# Design review: a minibinder against a Streptomycetaceae VOC family protein

## The starting interface

The target is a VOC family protein from Streptomycetaceae, possibly a single domain of it, and the binder is a 67-residue minibinder. However believable they look, the structures and binding effects described here are all computed, and none is measured.

Target sequence: MNITSTTVALVVGDPAASSRFFTEHLGFREVLRTDGFVQLERDDAATDITLVLSDFAVAPNPPLDGYVSFTVTGIAEEAARLVAAGVKVTAPLTLQPWGAWTFGVLDPNGIDVQLAEWSEPGGAARSSGVRTGEGGRP

Starting design: SREELERVKEEFKELSGRPNVVDNLVDYIDMLIKGGRAEKVRSEEFISGFPEEYRDYIRQLVEVLSQ

Predicted complex (target, then binder):
């Protein structure tokens, strides 16, 4: 098997609302947009995101039981920017036991998005880890 | 047919220069057809929502995926 590309397809009630979230806050570009189908891309290592309109208005959409995770640089600065922009935070910036900083946000359709950054060897925080290095939220 | 689907996909990828978009559109249209919304994907509202240069390929995908 030779995988040549990857996308994450997300079925949502309002693709335009998620598109605004990903383009305005996460630096994606719309490369194709219709009423029920939006393709989002970045020019870096991020997966493509495909937003698909849920057409089950008679029955509720099943809850999403997953999340999209992006490994980034400068997670403390990105978390501060997202907080200042009023984005809904689902998990505070935290140094996890496995050595990664994580930060969680929620888009308008309930998509759980995680940012992660590996701490440097020796446990040094890149920009704000000292305040959150105890595994608690201040 | 499978061979016909692959030919339409290949030509659409060449036209668009966006192989990922084409693969995602195939999955999207297939999902709509299998979900009982084949009339939606055949409608002019659906087809005219795409860029003009894509519409013939969207029609071909709908036809092939409906077989």
């Amino acid at each position: 098997m030779n995988i040549t590309s990857t996308t994450v397809a997300l079925v949502v009630g309002d693709p335009a609302a998620s598109s605004r979230f990903f383009t305005e806050h996460l630096g994606f570009r719309e490369v194709l947009r219709t009423d029920g189908f939006v393709q989002l891309e970045r020019d870096d290592a991020a997966t493509d995101i495909t937003l698909v309109l849920s057409d089950f208005a008679v029955a509720p959409n099943p809850p999403l039981d997953g999340y999209v995770s992006f490994t980034v640089t400068g997670i403390a600065e990105e978390a501060a920017r997202l907080v200042a922009a009023g984005v809904k935070v689902t998990a505070p910036l935290t140094l996890q036991p496995w050595g990664a900083w994580t930060f969680g946000v929620l888009d308008p359709n309930g998509i759980d998005v995680q940012l992660a950054e590996w701490s440097e060897p020796g446990g040094a925080a890149r920009s704000s880890g000292v305040r959150t290095g105890e595994g608690g939220r201040p | 047919s499978r061979e016909e689907l692959e030919r339409v996909k290949e030509e659409f990828k060449e036209l668009s220069g966006r192989p990922n978009v084409v693969d995602n559109l195939v999955d999207y249209i297939d999902m709509l057809i299998k979900g009982g919304r084949a009339e939606k994907v055949r409608s002019e509202e659906f087809i005219s929502g795409f860029p003009e240069e894509y519409r013939d390929y969207i029609r071909q995908l709908v036809e092939v995926l409906s077989q």

The binder lays its second helix across the target's β-strands. Along that helix, Val21, Leu25 and Tyr28 cover a largely nonpolar patch that includes target Leu32, Phe37 and Val52. Beside them, binder Asn20 hydrogen-bonds to target Ser5 and Asp48, and binder Asn24 to target Gln39 and Thr50.

Around this helix, binder Arg18 forms a salt bridge with target Glu41 and rests on target Val31, close to the like charge of target Arg29. Arg37 and Lys40, in the binder's third helix, both pair with target Asp55. Further along the binder, Phe50 meets target Thr34, while Pro51 and Tyr54 lie against target Leu32.

## The second helix over the target's strands

The first design carries p.Leu25Val, and predicted affinity rises over the start. Binder Leu25 touches target Leu32 and Phe37, whereas the shorter valine touches only Phe37. Elsewhere, binder Met31 gains contact with target Val58, and binder Leu32 and Lys40 with target Phe56. Binder Asn24 loses its hydrogen bond to target Thr50, and binder Arg37 its salt bridge to target Asp55. The smaller side chain may let the helix settle into broader nonpolar contact. This design becomes the running best.

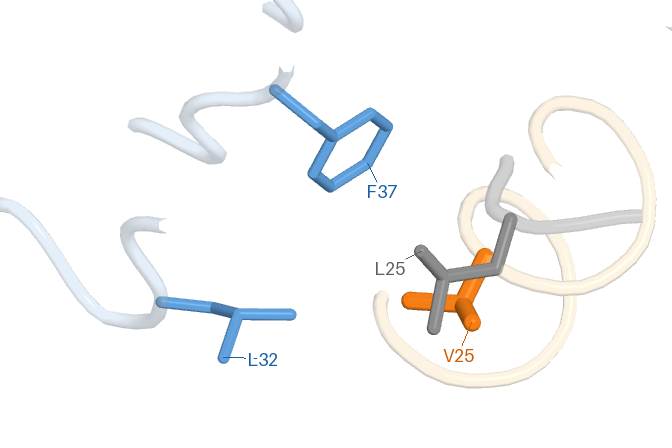
The p.Leu25Val change beside target Leu32 and Phe37, with the old side chain in gray, the new one in orange and target residues in blue. Here and below, any dashes link polar atoms that lie close in one sampled model; some don't hold up in repeat predictions, and the text doesn't count them.

With p.Asn24Phe, the design is predicted to bind far more weakly than the running best. Binder Asn24 hydrogen-bonds to target Thr7 and Gln39 and fits against Phe37 and Thr50. With phenylalanine there, the binder cannot be placed reliably on the target. A bulky ring that cannot make those bonds probably suits this polar spot poorly, and Asn24 stays.

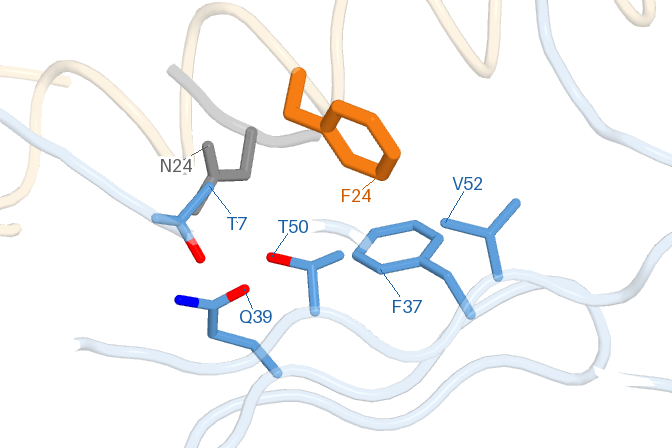
The p.Asn24Phe change among target Thr7, Phe37, Gln39, Thr50 and Val52.

The predicted effect of p.Leu32Ala is strongly negative. The binder's Leu32 leans on target Phe56, and the alanine design has no dependable bound arrangement. A lone methyl group is presumably too short to cover the aromatic ring, so the leucine is retained.

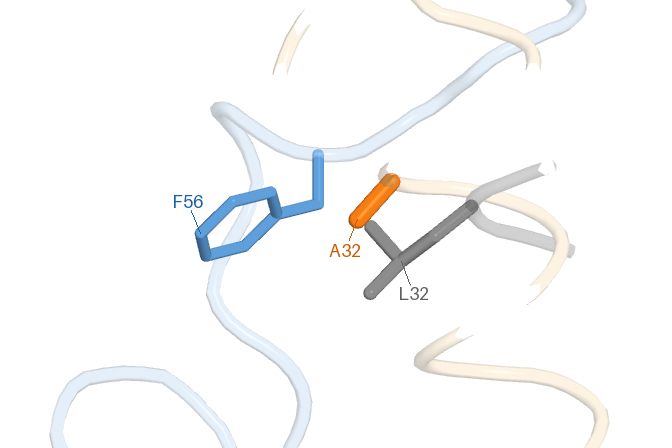
The binder's p.Leu32Ala change next to target Phe56.

Under p.Val25Ala, predicted affinity falls steeply. Binder Val25 sits on target Phe37, while the alanine design yields no trustworthy complex to inspect. Since valine also outperforms leucine, the position seems to need an intermediate size, enough to reach the ring without crowding it. Val25 is carried forward.

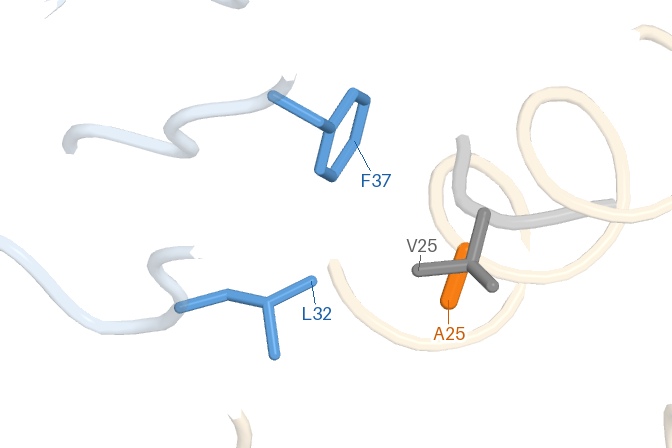
The p.Val25Ala change with target Leu32 and Phe37.

## The flank at target Leu32 and Thr34

The p.Phe50Met design is predicted to bind more weakly than the running best. Both side chains contact target Leu32 and Thr34. Binder Tyr28 gains hydrogen bonds to the backbone of target Asp35 and Gly36, and binder Lys40 a salt bridge to Asp35, while binder Asn24 loses contact with target Thr50. These shifts do not readily explain the result, though a rigid ring may fit better than flexible methionine. Phe50 remains.

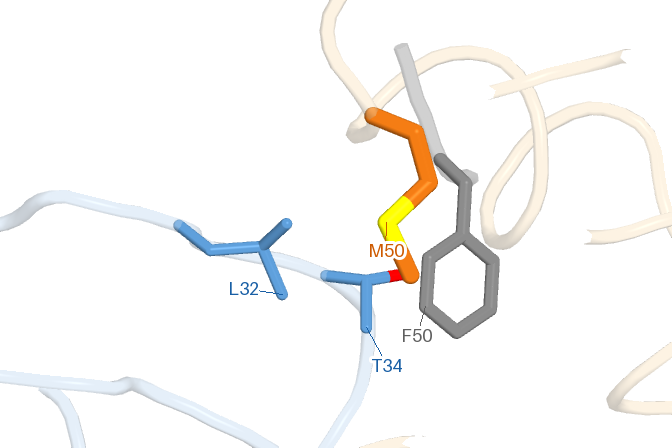
The p.Phe50Met change against target Leu32 and Thr34.

In the binder's fifth helix, p.Tyr54Ile has a negative predicted effect. Tyrosine rests against target Leu32, which isoleucine only grazes, and binder Asn24 again loses contact with target Thr50. The shorter, branched side chain may cover this flank less well, and the change is dropped.

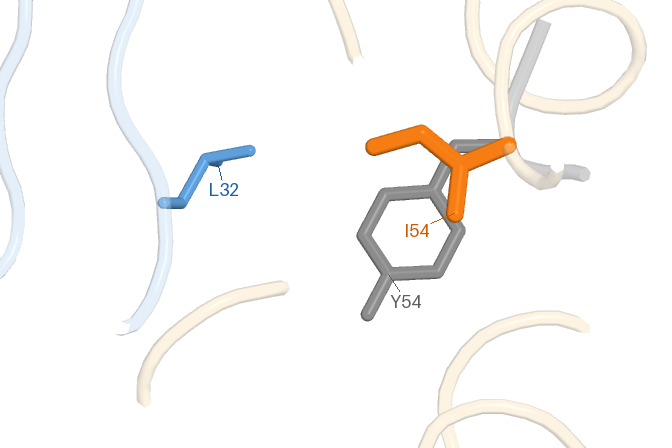
The p.Tyr54Ile change near target Leu32.

## Polar and nonpolar sites along the second helix

With p.Asn20Leu, predicted affinity falls sharply. In the running best, binder Asn20 hydrogen-bonds to target Asp48, and with leucine no reliable binding mode emerges. Leucine is similar in size but has no hydrogen-bond donor for the carboxylate, which suggests that polarity matters here. The asparagine is kept.

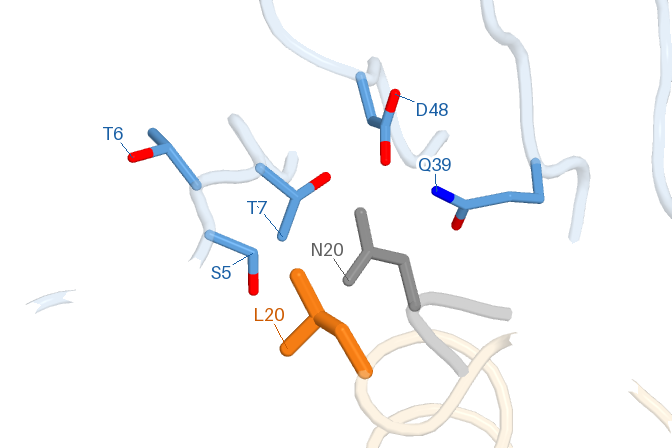
The p.Asn20Leu change amid target Ser5, Thr6, Thr7, Gln39 and Asp48.

For p.Tyr28Trp, the predicted effect is negative. Binder Tyr28 spans target Gly36, Phe37, Val52 and Phe56, and tryptophan keeps all of these except Val52. Binder Asn24 also loses its hydrogen bond to target Thr7 and its contact with Thr50. The larger ring may fit less closely and disturb its neighbor one helical turn away, so Tyr28 stays.

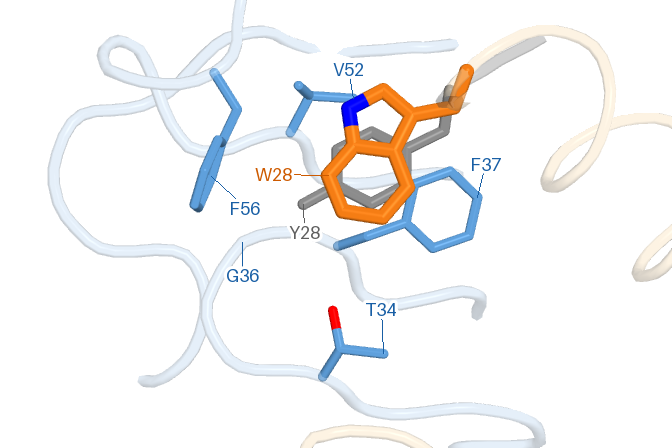
The p.Tyr28Trp change with target Thr34, Gly36, Phe37, Val52 and Phe56.

The p.Val21Leu design is predicted to bind more tightly than the running best. Both residues touch target Leu32 and Gln39, so the contact partners alone do not explain the gain. Leucine may fill the space more fully, and it generally favors a helix more than valine does. This design, with Leu21 and Val25, becomes the running best.

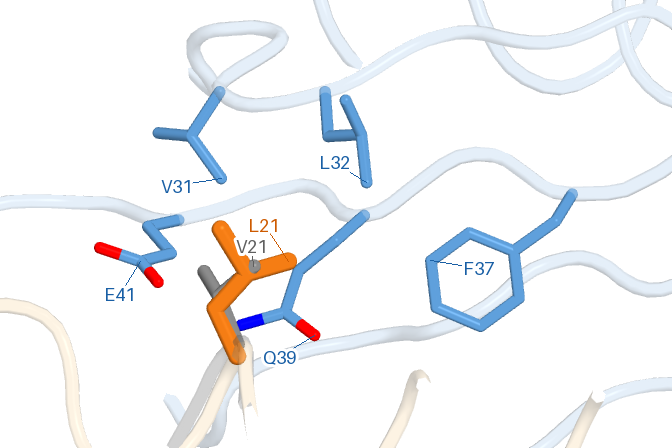
The p.Val21Leu change among target Val31, Leu32, Phe37, Gln39 and Glu41.

## The target helix at Asp55 and Phe56

After p.Arg37His, predicted affinity is about the same. Binder Arg37 hydrogen-bonds to the backbone of target Asp55 and lies against Phe56, whereas histidine only brushes both. The arginine's contacts therefore appear to contribute little. The running best keeps Arg37.

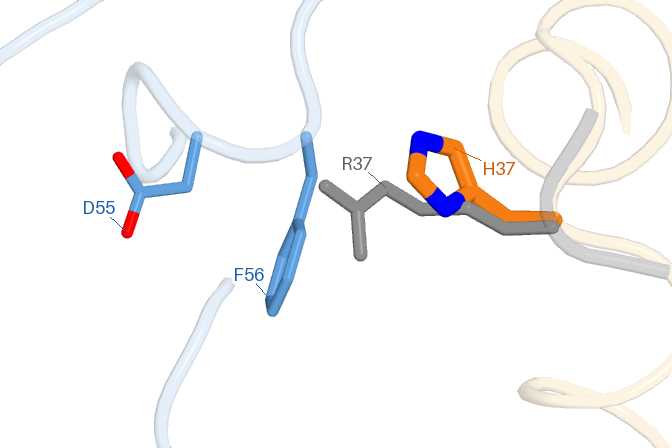
The p.Arg37His change beside target Asp55 and Phe56.

Reversing the charge with p.Arg37Glu has an essentially neutral predicted effect. Glutamate gives up the contacts with target Asp55 and Phe56 and makes no lasting new ones. It can probably turn toward solvent and avoid the aspartate's negative charge. The change is not carried forward.

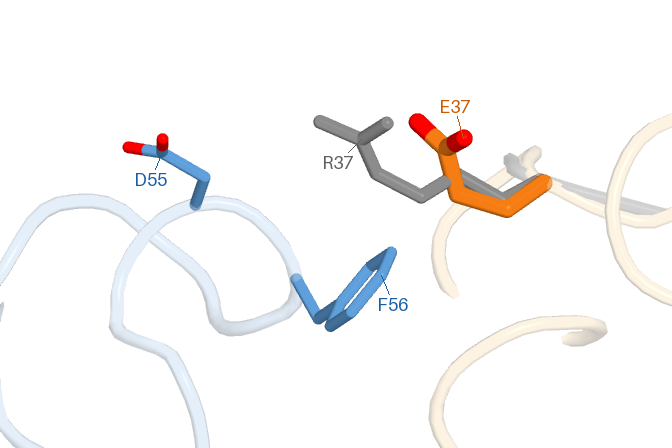
The p.Arg37Glu change near target Asp55 and Phe56.

With p.Leu32Asp, the binder is predicted to bind much more weakly. Its leucine covers target Phe56, but aspartate holds no stable contact with the target. Binder Arg37 also loses its bond to the backbone of target Asp55, and binder Lys40 its contact with Phe56. Taken with the alanine result, this suggests that the ring needs a sizable nonpolar partner. Binder Leu32 stays.

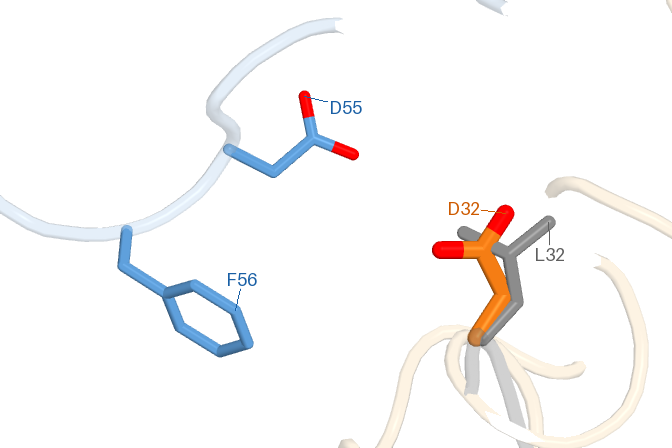
The binder's p.Leu32Asp change with target Asp55 and Phe56.

## The edges of the interface

The predicted effect of p.Asn20Phe is large and negative. Binder Asn20 hydrogen-bonds to target Thr7 and Asp48 in the running best, while phenylalanine simply rests on target Ser5. As with leucine, the likely cost is the loss of hydrogen bonding at a polar site. Asn20 is retained.

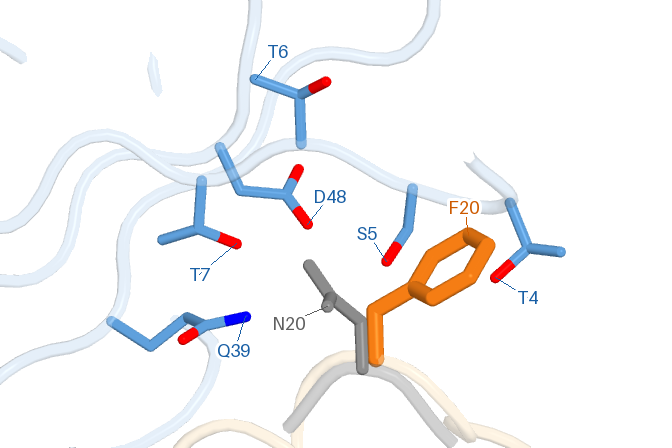
The p.Asn20Phe change among target Thr4, Ser5, Thr6, Thr7, Gln39 and Asp48.

The p.Arg37Asn design is predicted to bind about as tightly as the running best. Asparagine lacks the arginine's bond to the backbone of target Asp55 and scarcely reaches target Phe56. Together with histidine and glutamate, it points to a tolerant position. The running best is unchanged.

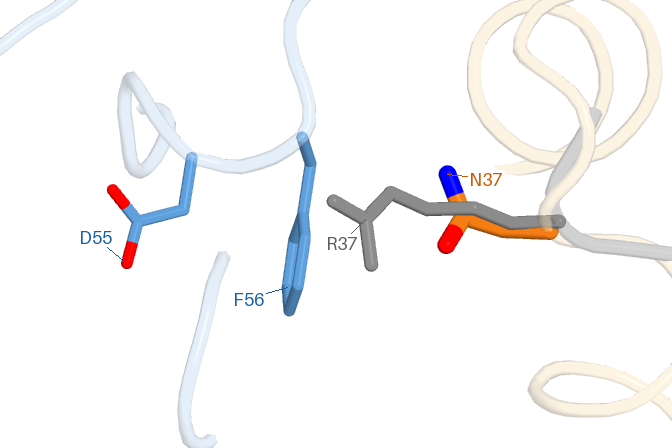
The p.Arg37Asn change alongside target Asp55 and Phe56.

Under p.Leu21Pro, predicted affinity falls a long way. Binder Leu21 nestles against target Leu32 and Gln39, but the proline design finds no convincing position on the target. Proline lacks a backbone amide hydrogen and restricts the chain, so it may distort the second helix as well as remove packing that valine and leucine provide. Leu21 remains.

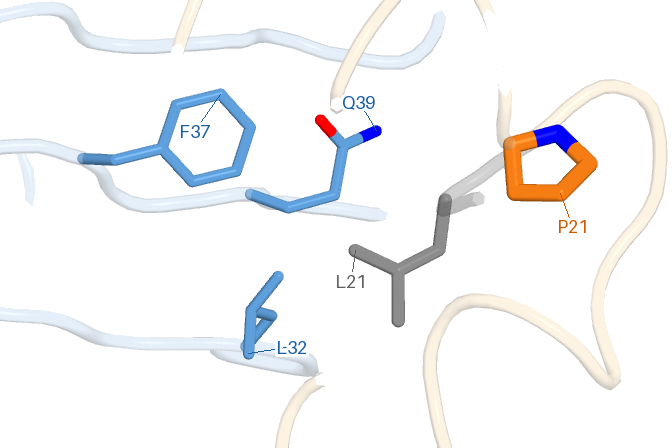
The p.Leu21Pro change with target Leu32, Phe37 and Gln39.

In the binder's fourth helix, p.Gly49Gln has a positive predicted effect. Glycine hardly reaches target Arg33 and Thr34. Glutamine lies against target Thr34 and Asp35 and hydrogen-bonds to both the backbone and the side chain of Asp35. Elsewhere, binder Asn20 gains a bond to the backbone of target Thr6, and binder Tyr54 loses contact with target Leu32. The long amide side chain plausibly helps by reaching a polar loop that glycine cannot engage. This design becomes the running best.

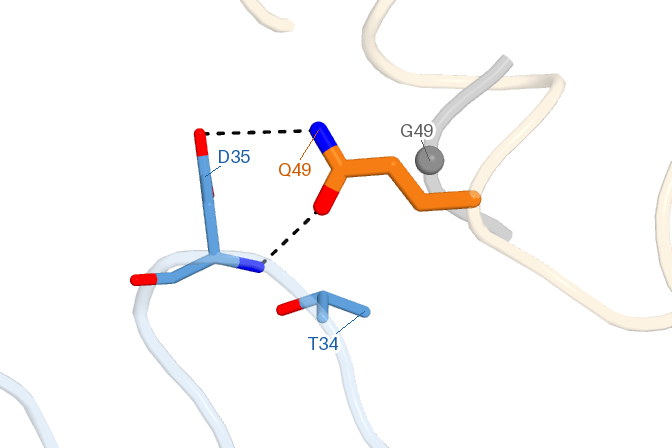
The p.Gly49Gln change beside target Thr34 and Asp35.

## The whole interface

The best design overall combines p.Val21Leu, p.Leu25Val and p.Gly49Gln. It is predicted to bind far more tightly than the start, and its interface is modelled with confidence.

Final design: SREELERVKEEFKELSGRPNLVDNVVDYIDMLIKGGRAEKVRSEEFISQFPEEYRDYIRQLVEVLSQ

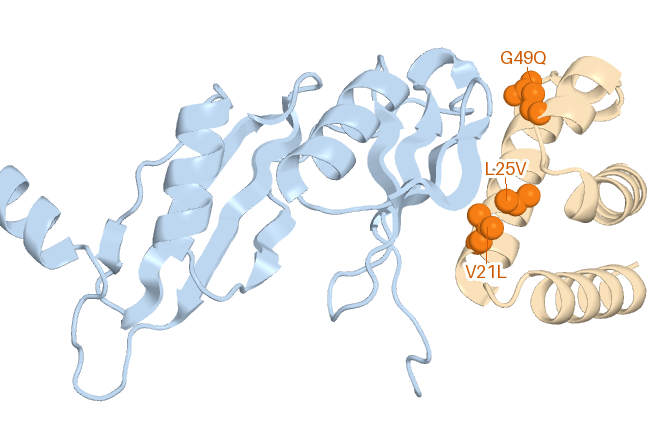
The whole final complex, with the target in pale blue, the binder in pale orange and the side chains that differ from the start as orange spheres.

The predictions favor a binder helix with well-sized nonpolar side chains over target Leu32, Phe37, Val52 and Phe56. On the binder, that means leucine at 21, valine at 25, tyrosine at 28 and leucine at 32, with Met31 extending the packing to target Val58. They also favor small amides at binder positions 20 and 24, which together hydrogen-bond to target Ser5, Thr6, Thr7, Gln39, Asp48 and Thr50.

On the flank, the predictions prefer binder Gln49 facing target Asp35 and aromatic rings at binder positions 50 and 54, although Tyr54 no longer lies against target Leu32 in the final model. Binder Arg18 and Lys40 form salt bridges with target Glu41 and Asp35, respectively, but no design tests their worth. Binder position 37 accepts each polar or charged replacement tried.

The changes to avoid most, by these predictions, are nonpolar residues at binder positions 20 and 24, proline at 21, alanine at 25, and alanine or aspartate at 32. Extra bulk at 25 or 28 carries a smaller but clear predicted cost.